The target is the antitoxin HicB from Lachnospiraceae: MKNIMEYKDYLGSVEFSEEDEMFFGRVLGIHSLISYEDDNAKGLISDFHNSVDEYLKWCEGEERKAEKAYNR

The starting binder is an antibody Fv: VH: EVQLVESGGGLVQPGGSLRLSCAASGFTSKASIWNWVRQAPGKGLEWVGQILSKLYSYTTHYAESVKGRFTISRDDSKNSLYLQMNSLKTEDTAVYYCARESNIGPWIGYWGQGTTVTVSS VL: DIVMTQTPLSLSVTPGQPASISCKSSQSLLDSNGYTYLNWVLQKPGQSPQRLIYEASDRASGVPDRFSGSGSGTDFTLKISRVEAEDVGVYYCMQNLSKLTFGQGTKLEIK

Here is the predicted structure of the unmutated complex.
Amino acid sequence: MKNIMEYKDYLGSVEFSEEDEMFFGRVLGIHSLISYEDDNAKGLISDFHNSVDEYLKWCEGEERKAEKAYNR
Amino acid sequence: EVQLVESGGGLVQPGGSLRLSCAASGFTSKASIWNWVRQAPGKGLEWVGQILSKLYSYTTHYAESVKGRFTISRDDSKNSLYLQMNSLKTEDTAVYYCARESNIGPWIGYWGQGTTVTVSS
Amino acid sequence: DIVMTQTPLSLSVTPGQPASISCKSSQSLLDSNGYTYLNWVLQKPGQSPQRLIYEASDRASGVPDRFSGSGSGTDFTLKISRVEAEDVGVYYCMQNLSKLTFGQGTKLEIK
Repeated sequence: MKNIMEYKDYLGSVEFSEEDEMFFGRVLGIHSLISYEDDNAKGLISDFHNSVDEYLKWCEGEERKAEKAYNR
Repeated sequence: EVQLVESGGGLVQPGGSLRLSCAASGFTSKASIWNWVRQAPGKGLEWVGQILSKLYSYTTHYAESVKGRFTISRDDSKNSLYLQMNSLKTEDTAVYYCARESNIGPWIGYWGQGTTVTVSS
Repeated sequence: DIVMTQTPLSLSVTPGQPASISCKSSQSLLDSNGYTYLNWVLQKPGQSPQRLIYEASDRASGVPDRFSGSGSGTDFTLKISRVEAEDVGVYYCMQNLSKLTFGQGTKLEIK
């Protein structure tokens, strides 16, 4: 698989906007919209990790079960 | 848990300036949208403006009542939001809240406690 | 801009009785991703606003199940099945599809 990141069993897409000169993406296979961005690959990976961690913290704070992607 | 703390409010004369800050603790995505909201004494909630993420060139939007006088900025490295208020008027007297739209869908995830701005002679 | 209209603007309710607040938007709040950008916020006397309902019907943490949100598109309703003294305050609907705009607020009182 190309252009995919993995963190804590979540898969995240990797996309590039030539116009904005930015990397971006979203977590795949769940209903919640979790997005991330940065202008370099290292920063994109970091923002993806932070976004997943924020989602998990939000789920704990809302007393909600975190969604899991069915895709392996 | 993410917490938002506003600061910088105070008493100022008409025509003066103030700069408000809002600092976030905890993890925050760079993709988040930030807003300023205010509430005049005895009145409802009023949107002041927003700033989008870097992917959208940090584009800002303002309520017509503040356009040209207020400027919103953000510093992602400090998880901070700012409101520069110039040419203040008595009708700008309000409690000012920062609000961060969660990167986990399209809803407001967090509100601060507010900082009070009083514009009077 | 999207205009949000709440009715009623004031509501006086006997404890234990239901209450209902209507919110109408000037355009649909549903986007192409299937999200509905309608939120309900409660401001209790002397407090800052707090989350009540997001995405039209999802209760925020700590919100009792006597609160329920419903509706879609442009027409939304907040219901309280049994009003309690702690429910007094001003209820706002708010959209964040395009910028942020608030309804006028509905003041809930106990009679």

Numbering runs sequentially along each chain. Binder residues are labelled heavy or light, and unlabelled residues belong to the target. All structures and binding effects here are predicted by computation, not measured in a laboratory.

The site is rich in acidic residues. A strand presents S35, E37 and D38, with hydrophobic M22 and F24 nearby and the H31 to I34 loop leading into it. Helical residues add D47, S51, E54, W58 and E62. The heavy chain covers the strand and much of the helical surface, while the light chain meets the loop and the region from W58 to R64. Each candidate is built on the parent sequence, the best design so far, and compared with it.

The first candidate, heavy F27Y, is predicted to be a neutral change. In CDR-H1, the phenylalanine rests against D53, E54 and K57. The tyrosine instead lies against D47 and N50 and hydrogen bonds to D47, apparently an even trade. The parent sequence stays.

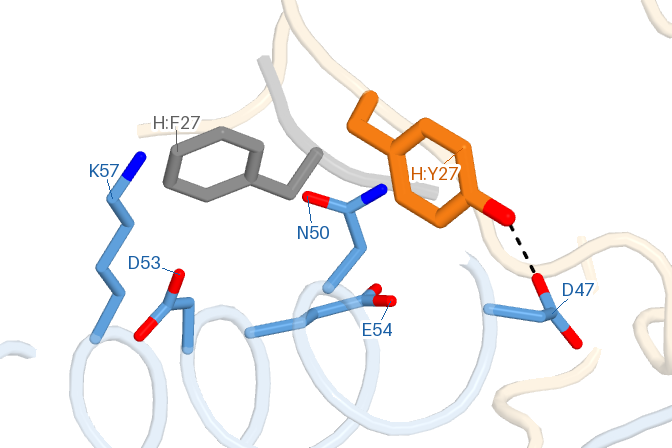
Heavy F27Y is shown near D47, N50, D53, E54 and K57, with the old side chain gray, the new one orange and target residues blue. The close-ups each come from a single predicted structure, whose polar contacts are dashed; the description keeps to bonds found in a majority of the models.

Carrying heavy F27K, heavy L55N, heavy I104L and light S61M, the binder is impaired in predicted binding. It cannot be placed reliably on the target, so only the old contacts offer clues. Heavy L55 in CDR-H2 covers M22 and F24, and heavy I104 in CDR-H3 fits against E54, Y55 and W58. Changing their polarity or shape may spoil that packing, though no single mutation can be blamed. None is kept.

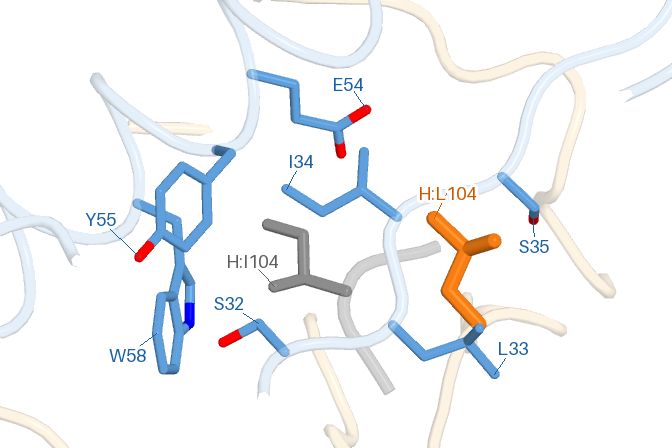
Heavy I104L is overlaid on the parent's pose beside I34, E54, Y55 and W58.

Light Y54H leaves the Fv an equally good binder in the model. The framework tyrosine packs against W58 and R64 and hydrogen bonds to R64, whereas the smaller histidine only grazes them. New hydrogen bonds from heavy Y110 to E54 and from the light R59 backbone to R64 may compensate. The parent sequence is unchanged.

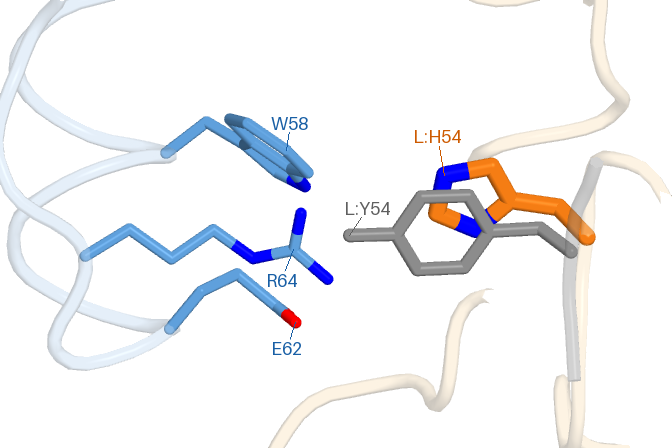
Light Y54H is shown with W58, E62 and R64.

The computed effect of heavy F27R, heavy S53K, heavy L55Y and light Y54E is unfavorable for binding. No dependable pose emerges. In the parent sequence, heavy S53 and the heavy L55 backbone hydrogen bond to E37. A lysine might seem a natural partner for that glutamate, but larger side chains could crowd this part of CDR-H2, and the other mutations may also contribute. The set is dropped.

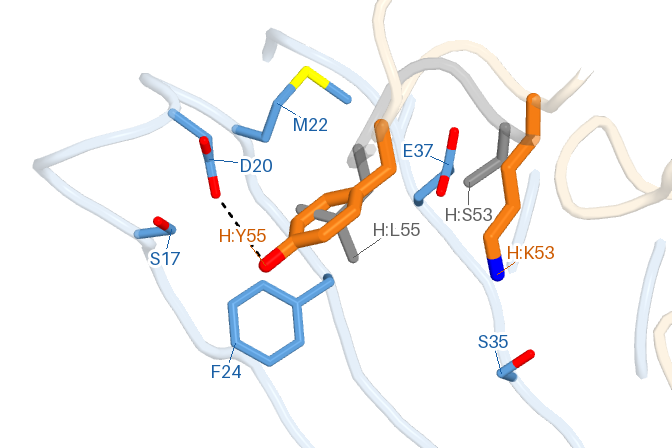
Heavy L55Y and heavy S53K are shown near D20, M22, F24 and E37.

Applying heavy S29K, heavy R100G, light N33D and light Y35N yields a binder expected to hold the target more loosely. Its pose is uncertain. Glycine cannot keep the salt bridge from heavy R100 in CDR-H3 to E54. The set also replaces heavy S29 in CDR-H1, which hydrogen bonds to S35 and S51, and light Y35 in CDR-L1, whose ring covers H31 to L33. Any of these losses could matter, and the parent sequence stands.

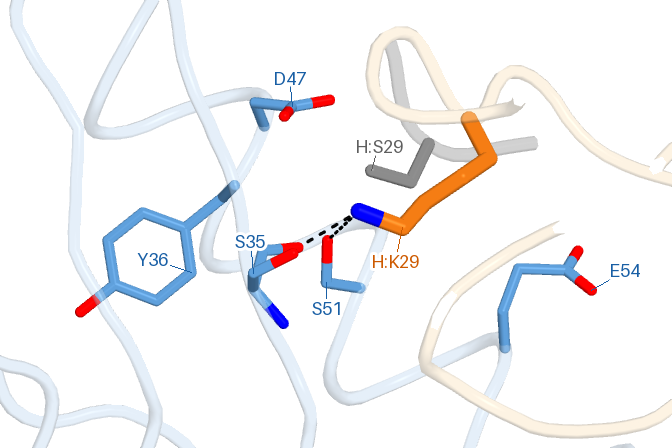
Heavy S29K is shown with S35, Y36, D47, S51 and E54.

With heavy S29L, heavy K30Y and heavy A31R in place, the binder is predicted to underperform the parent sequence. The model settles on no clear pose. Small CDR-H1 residues close to the target's strand become bulky, and the heavy K30 salt bridge to D38 is no longer possible. Crowding is a plausible explanation, and these mutations are discarded.

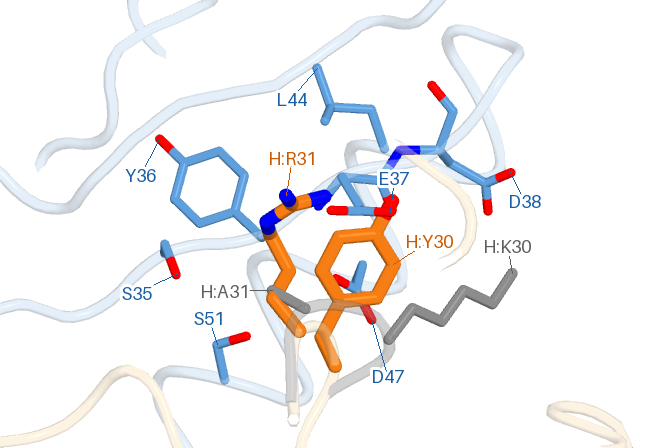
Heavy A31R and heavy K30Y are overlaid on the parent's pose near S35, E37, D38 and D47.

The candidate combining heavy F27Y, heavy G105K, light Y35F and light D58N is predicted to be a far better binder. Heavy K105 in CDR-H3 keeps the backbone hydrogen bond to L33 and adds packing against it, which glycine has no side chain to provide. Light F35 gives up hydrogen bonds to the loop's backbone but still covers H31, S32 and L33. Heavy Y27 again bonds to D47, and light N58 in CDR-L2, like the aspartate before it, only brushes R64. Elsewhere, heavy N103 gains a backbone hydrogen bond to S35.

Since heavy F27Y alone is neutral, the gain probably involves the other mutations, perhaps through closer loop packing and a more positive charge facing an acidic target. All four enter the parent sequence.

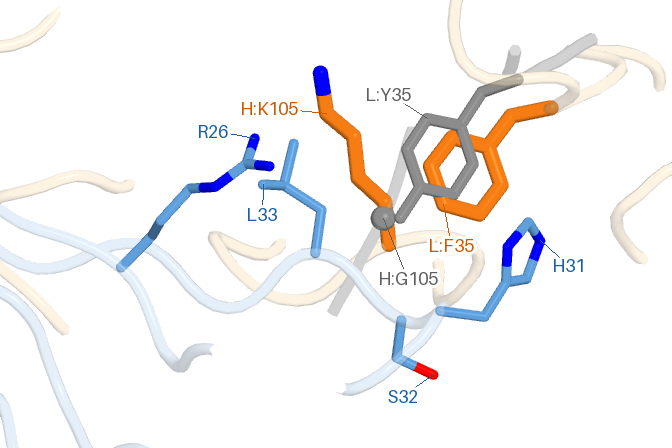
Light Y35F and heavy G105K are shown with R26, H31, S32 and L33.

Carrying heavy K30R, the binder improves in predicted binding. The lysine's salt bridge to D38 disappears, while the arginine lies against E37 and D47 and bonds to D47 through its backbone. The charge is the same, so the longer, flatter side chain may simply seat CDR-H1 better. This mutation is carried forward.

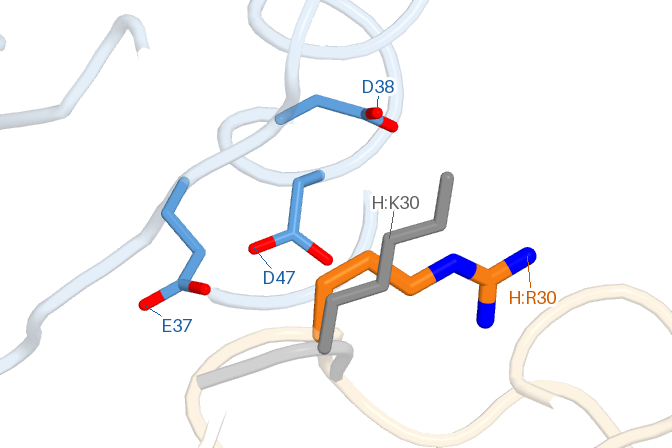
Heavy K30R is shown with E37, D38 and D47.

Heavy T28I leaves the modelled affinity about where it was. Neither threonine nor isoleucine makes lasting contact with the target from this CDR-H1 position, which fits the neutral result. The parent sequence keeps threonine.

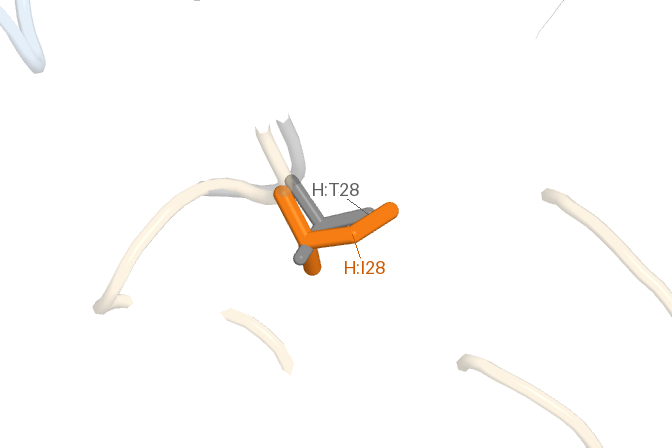
Heavy T28I is shown with no target residue close enough to draw.

Together, heavy T28I, heavy Y56K and light Y54H have a favorable computed effect on binding. Light H54 still meets W58, but now rests against E62 and hydrogen bonds to it in place of R64. Heavy positions 28 and 56 make no stable target contact before or after. The new CDR-H2 lysine might attract the acidic surface from a distance. However, it is never tested alone, and the other two mutations, each neutral earlier, may act differently in combination. All three join the parent sequence.

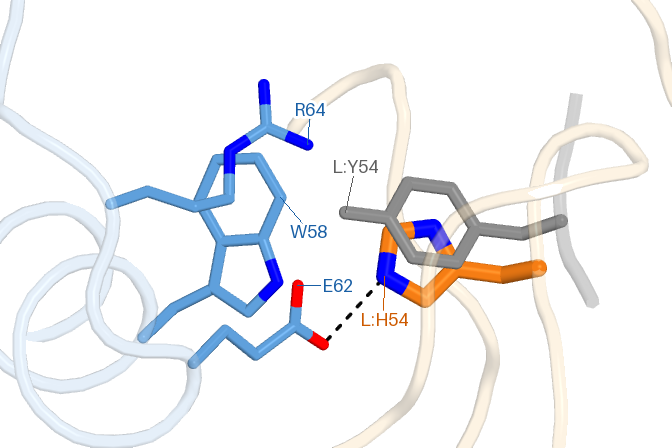
Light Y54H is shown beside W58, E62 and R64.

Heavy I108V, applied to this binder, yields a predicted equivalent of the parent sequence. The CDR-H3 valine touches W58 where isoleucine has no persistent contact, and heavy I104 also reaches that ring. Extra contact evidently need not improve a design, and the mutation is left out.

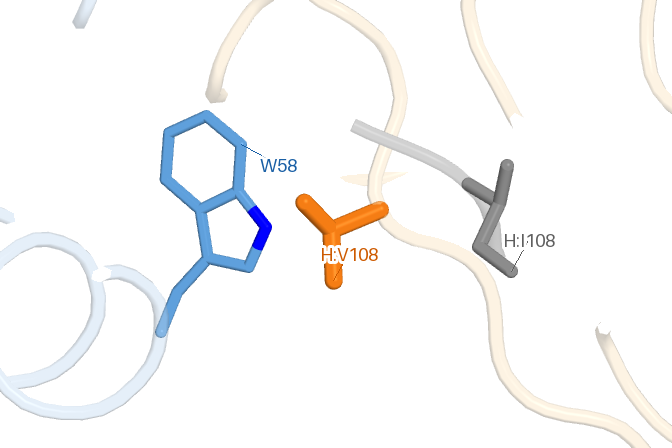
Heavy I108V is shown with W58.

With heavy S29A in place, the binder appears to match the parent sequence in computed affinity. The serine, which by now hydrogen bonds to D47, becomes an alanine that only skims D47, S51 and E54. The hydroxyl seems dispensable, perhaps because heavy Y27 and heavy R30 also engage D47. Serine stays.

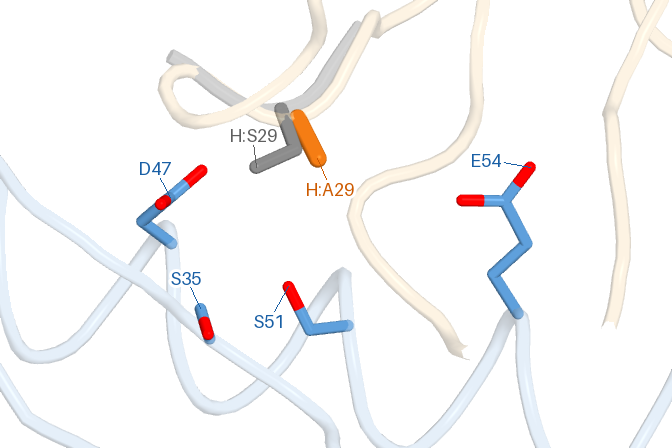
Heavy S29A is shown with S35, D47, S51 and E54.

The candidate with heavy Y27F, heavy W107L, light F35Y and light H54Y is predicted to be a far worse binder. Three of these restore starting residues. Heavy F27 loses the hydrogen bond to D47, light Y54 turns from E62 back to R64, and light Y35 again bonds to the loop's backbone. In CDR-H3, heavy L107 still touches W58 but offers less surface than tryptophan. The cost cannot be divided between that change and the reversions, and none is kept.

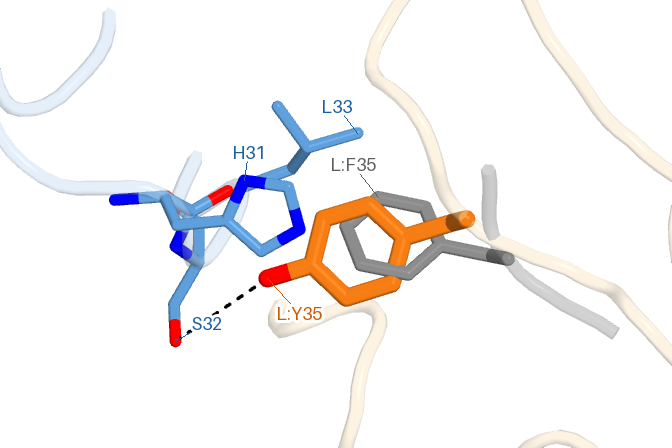
Light F35Y is shown with H31, S32 and L33.

Carrying heavy R100Y, heavy P106W, heavy W107R and light S61H, the binder is severely impaired in modelled binding. CDR-H3 loses both the heavy R100 salt bridge to E54 and the heavy W107 contact with W58. Those losses likely outweigh anything offered by heavy W106, which stays against W58, or by light H61 in CDR-L2, which holds G61 and adds a backbone hydrogen bond to E62. The parent sequence stands.

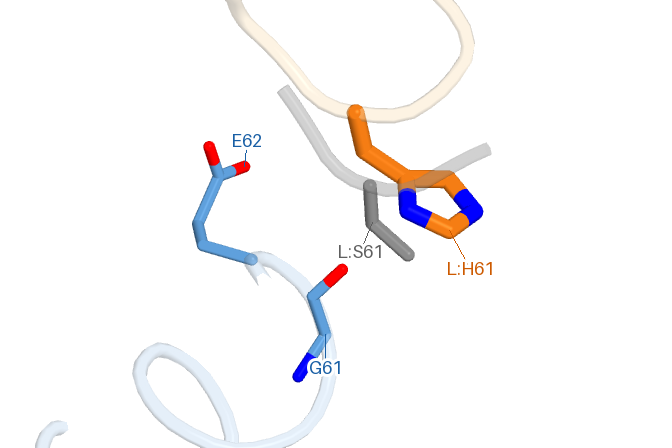
Light S61H is shown with G61 and E62.

Heavy N103I, heavy Y110H, light F35L and light S61T leave the Fv a much weaker predicted binder. Its position on the target is unresolved. In the parent's CDR-H3, heavy N103 hydrogen bonds to S51 and the S35 backbone, a role that isoleucine's side chain cannot fill. Disturbing the heavy Y110 bond to E54 or removing the light F35 ring may also hurt. The set is dropped.

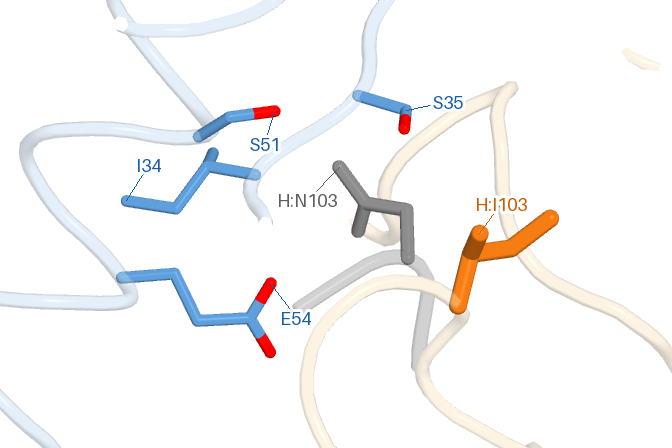
Heavy N103I is overlaid on the parent's pose near I34, S35, S51 and E54.

The computed effect of heavy L55D is strongly unfavorable for binding. Aspartate keeps the F24 contact and the backbone hydrogen bond to E37, but loses M22 and brings a negative charge close to E37. Heavy R30 also stops packing against D47. This single mutation probably pays for both lost hydrophobic contact and charge repulsion, so leucine stays.

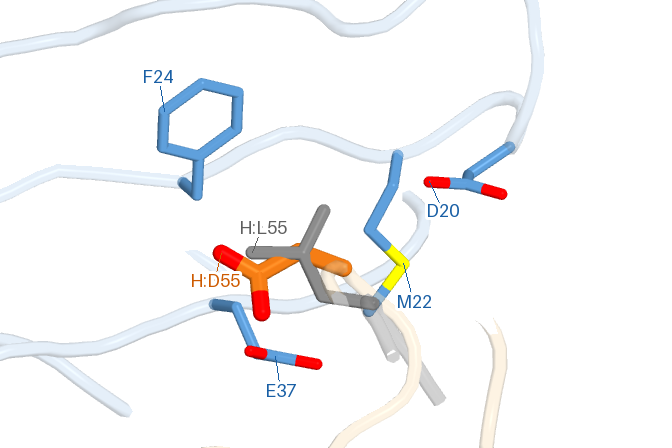
Heavy L55D is shown with D20, M22, F24 and E37.

The best design carries F27Y, T28I, K30R, Y56K and G105K on the heavy chain and Y35F, Y54H and D58N on the light chain. It has a confidently modelled interface and is predicted to bind far better than the start.

Its sequence is: VH: EVQLVESGGGLVQPGGSLRLSCAASGYISRASIWNWVRQAPGKGLEWVGQILSKLKSYTTHYAESVKGRFTISRDDSKNSLYLQMNSLKTEDTAVYYCARESNIKPWIGYWGQGTTVTVSS VL: DIVMTQTPLSLSVTPGQPASISCKSSQSLLDSNGFTYLNWVLQKPGQSPQRLIHEASNRASGVPDRFSGSGSGTDFTLKISRVEAEDVGVYYCMQNLSKLTFGQGTKLEIK

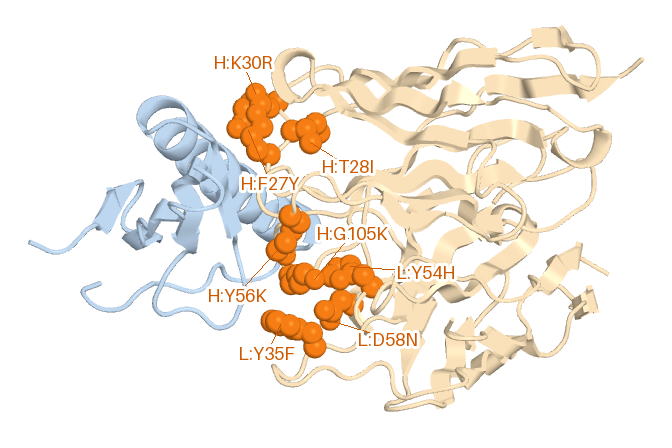
The final complex is shown with the target pale blue, the binder pale orange and the side chains that differ from the start as orange spheres.

Against HicB, the predictions favor polar partners for the acidic residues, combined with hydrophobic cover for the patches between them. The clearest single-mutation evidence supports leucine at heavy 55, over M22 and F24, and arginine at heavy 30, beside E37 and D47. Grouped mutations suggest keeping heavy R100 paired with E54, heavy N103 bonded to S35 and S51, heavy S53 bonded to E37, and nonpolar heavy I104 and heavy W107 against Y55 and W58. They also favor heavy K105 and light F35 around L33, along with heavy Y27 at D47 and light H54 at E62, though those last two are neutral alone.

The predictions argue against an acidic residue at heavy 55 and, less directly, against bulk at heavy 29, 31 and 53 or stripping CDR-H3 of its polar and aromatic contacts. Added positive charge appears in both improved and impaired candidates, so even on this acidic target it seems to help only where the side chain fits and the existing packing survives.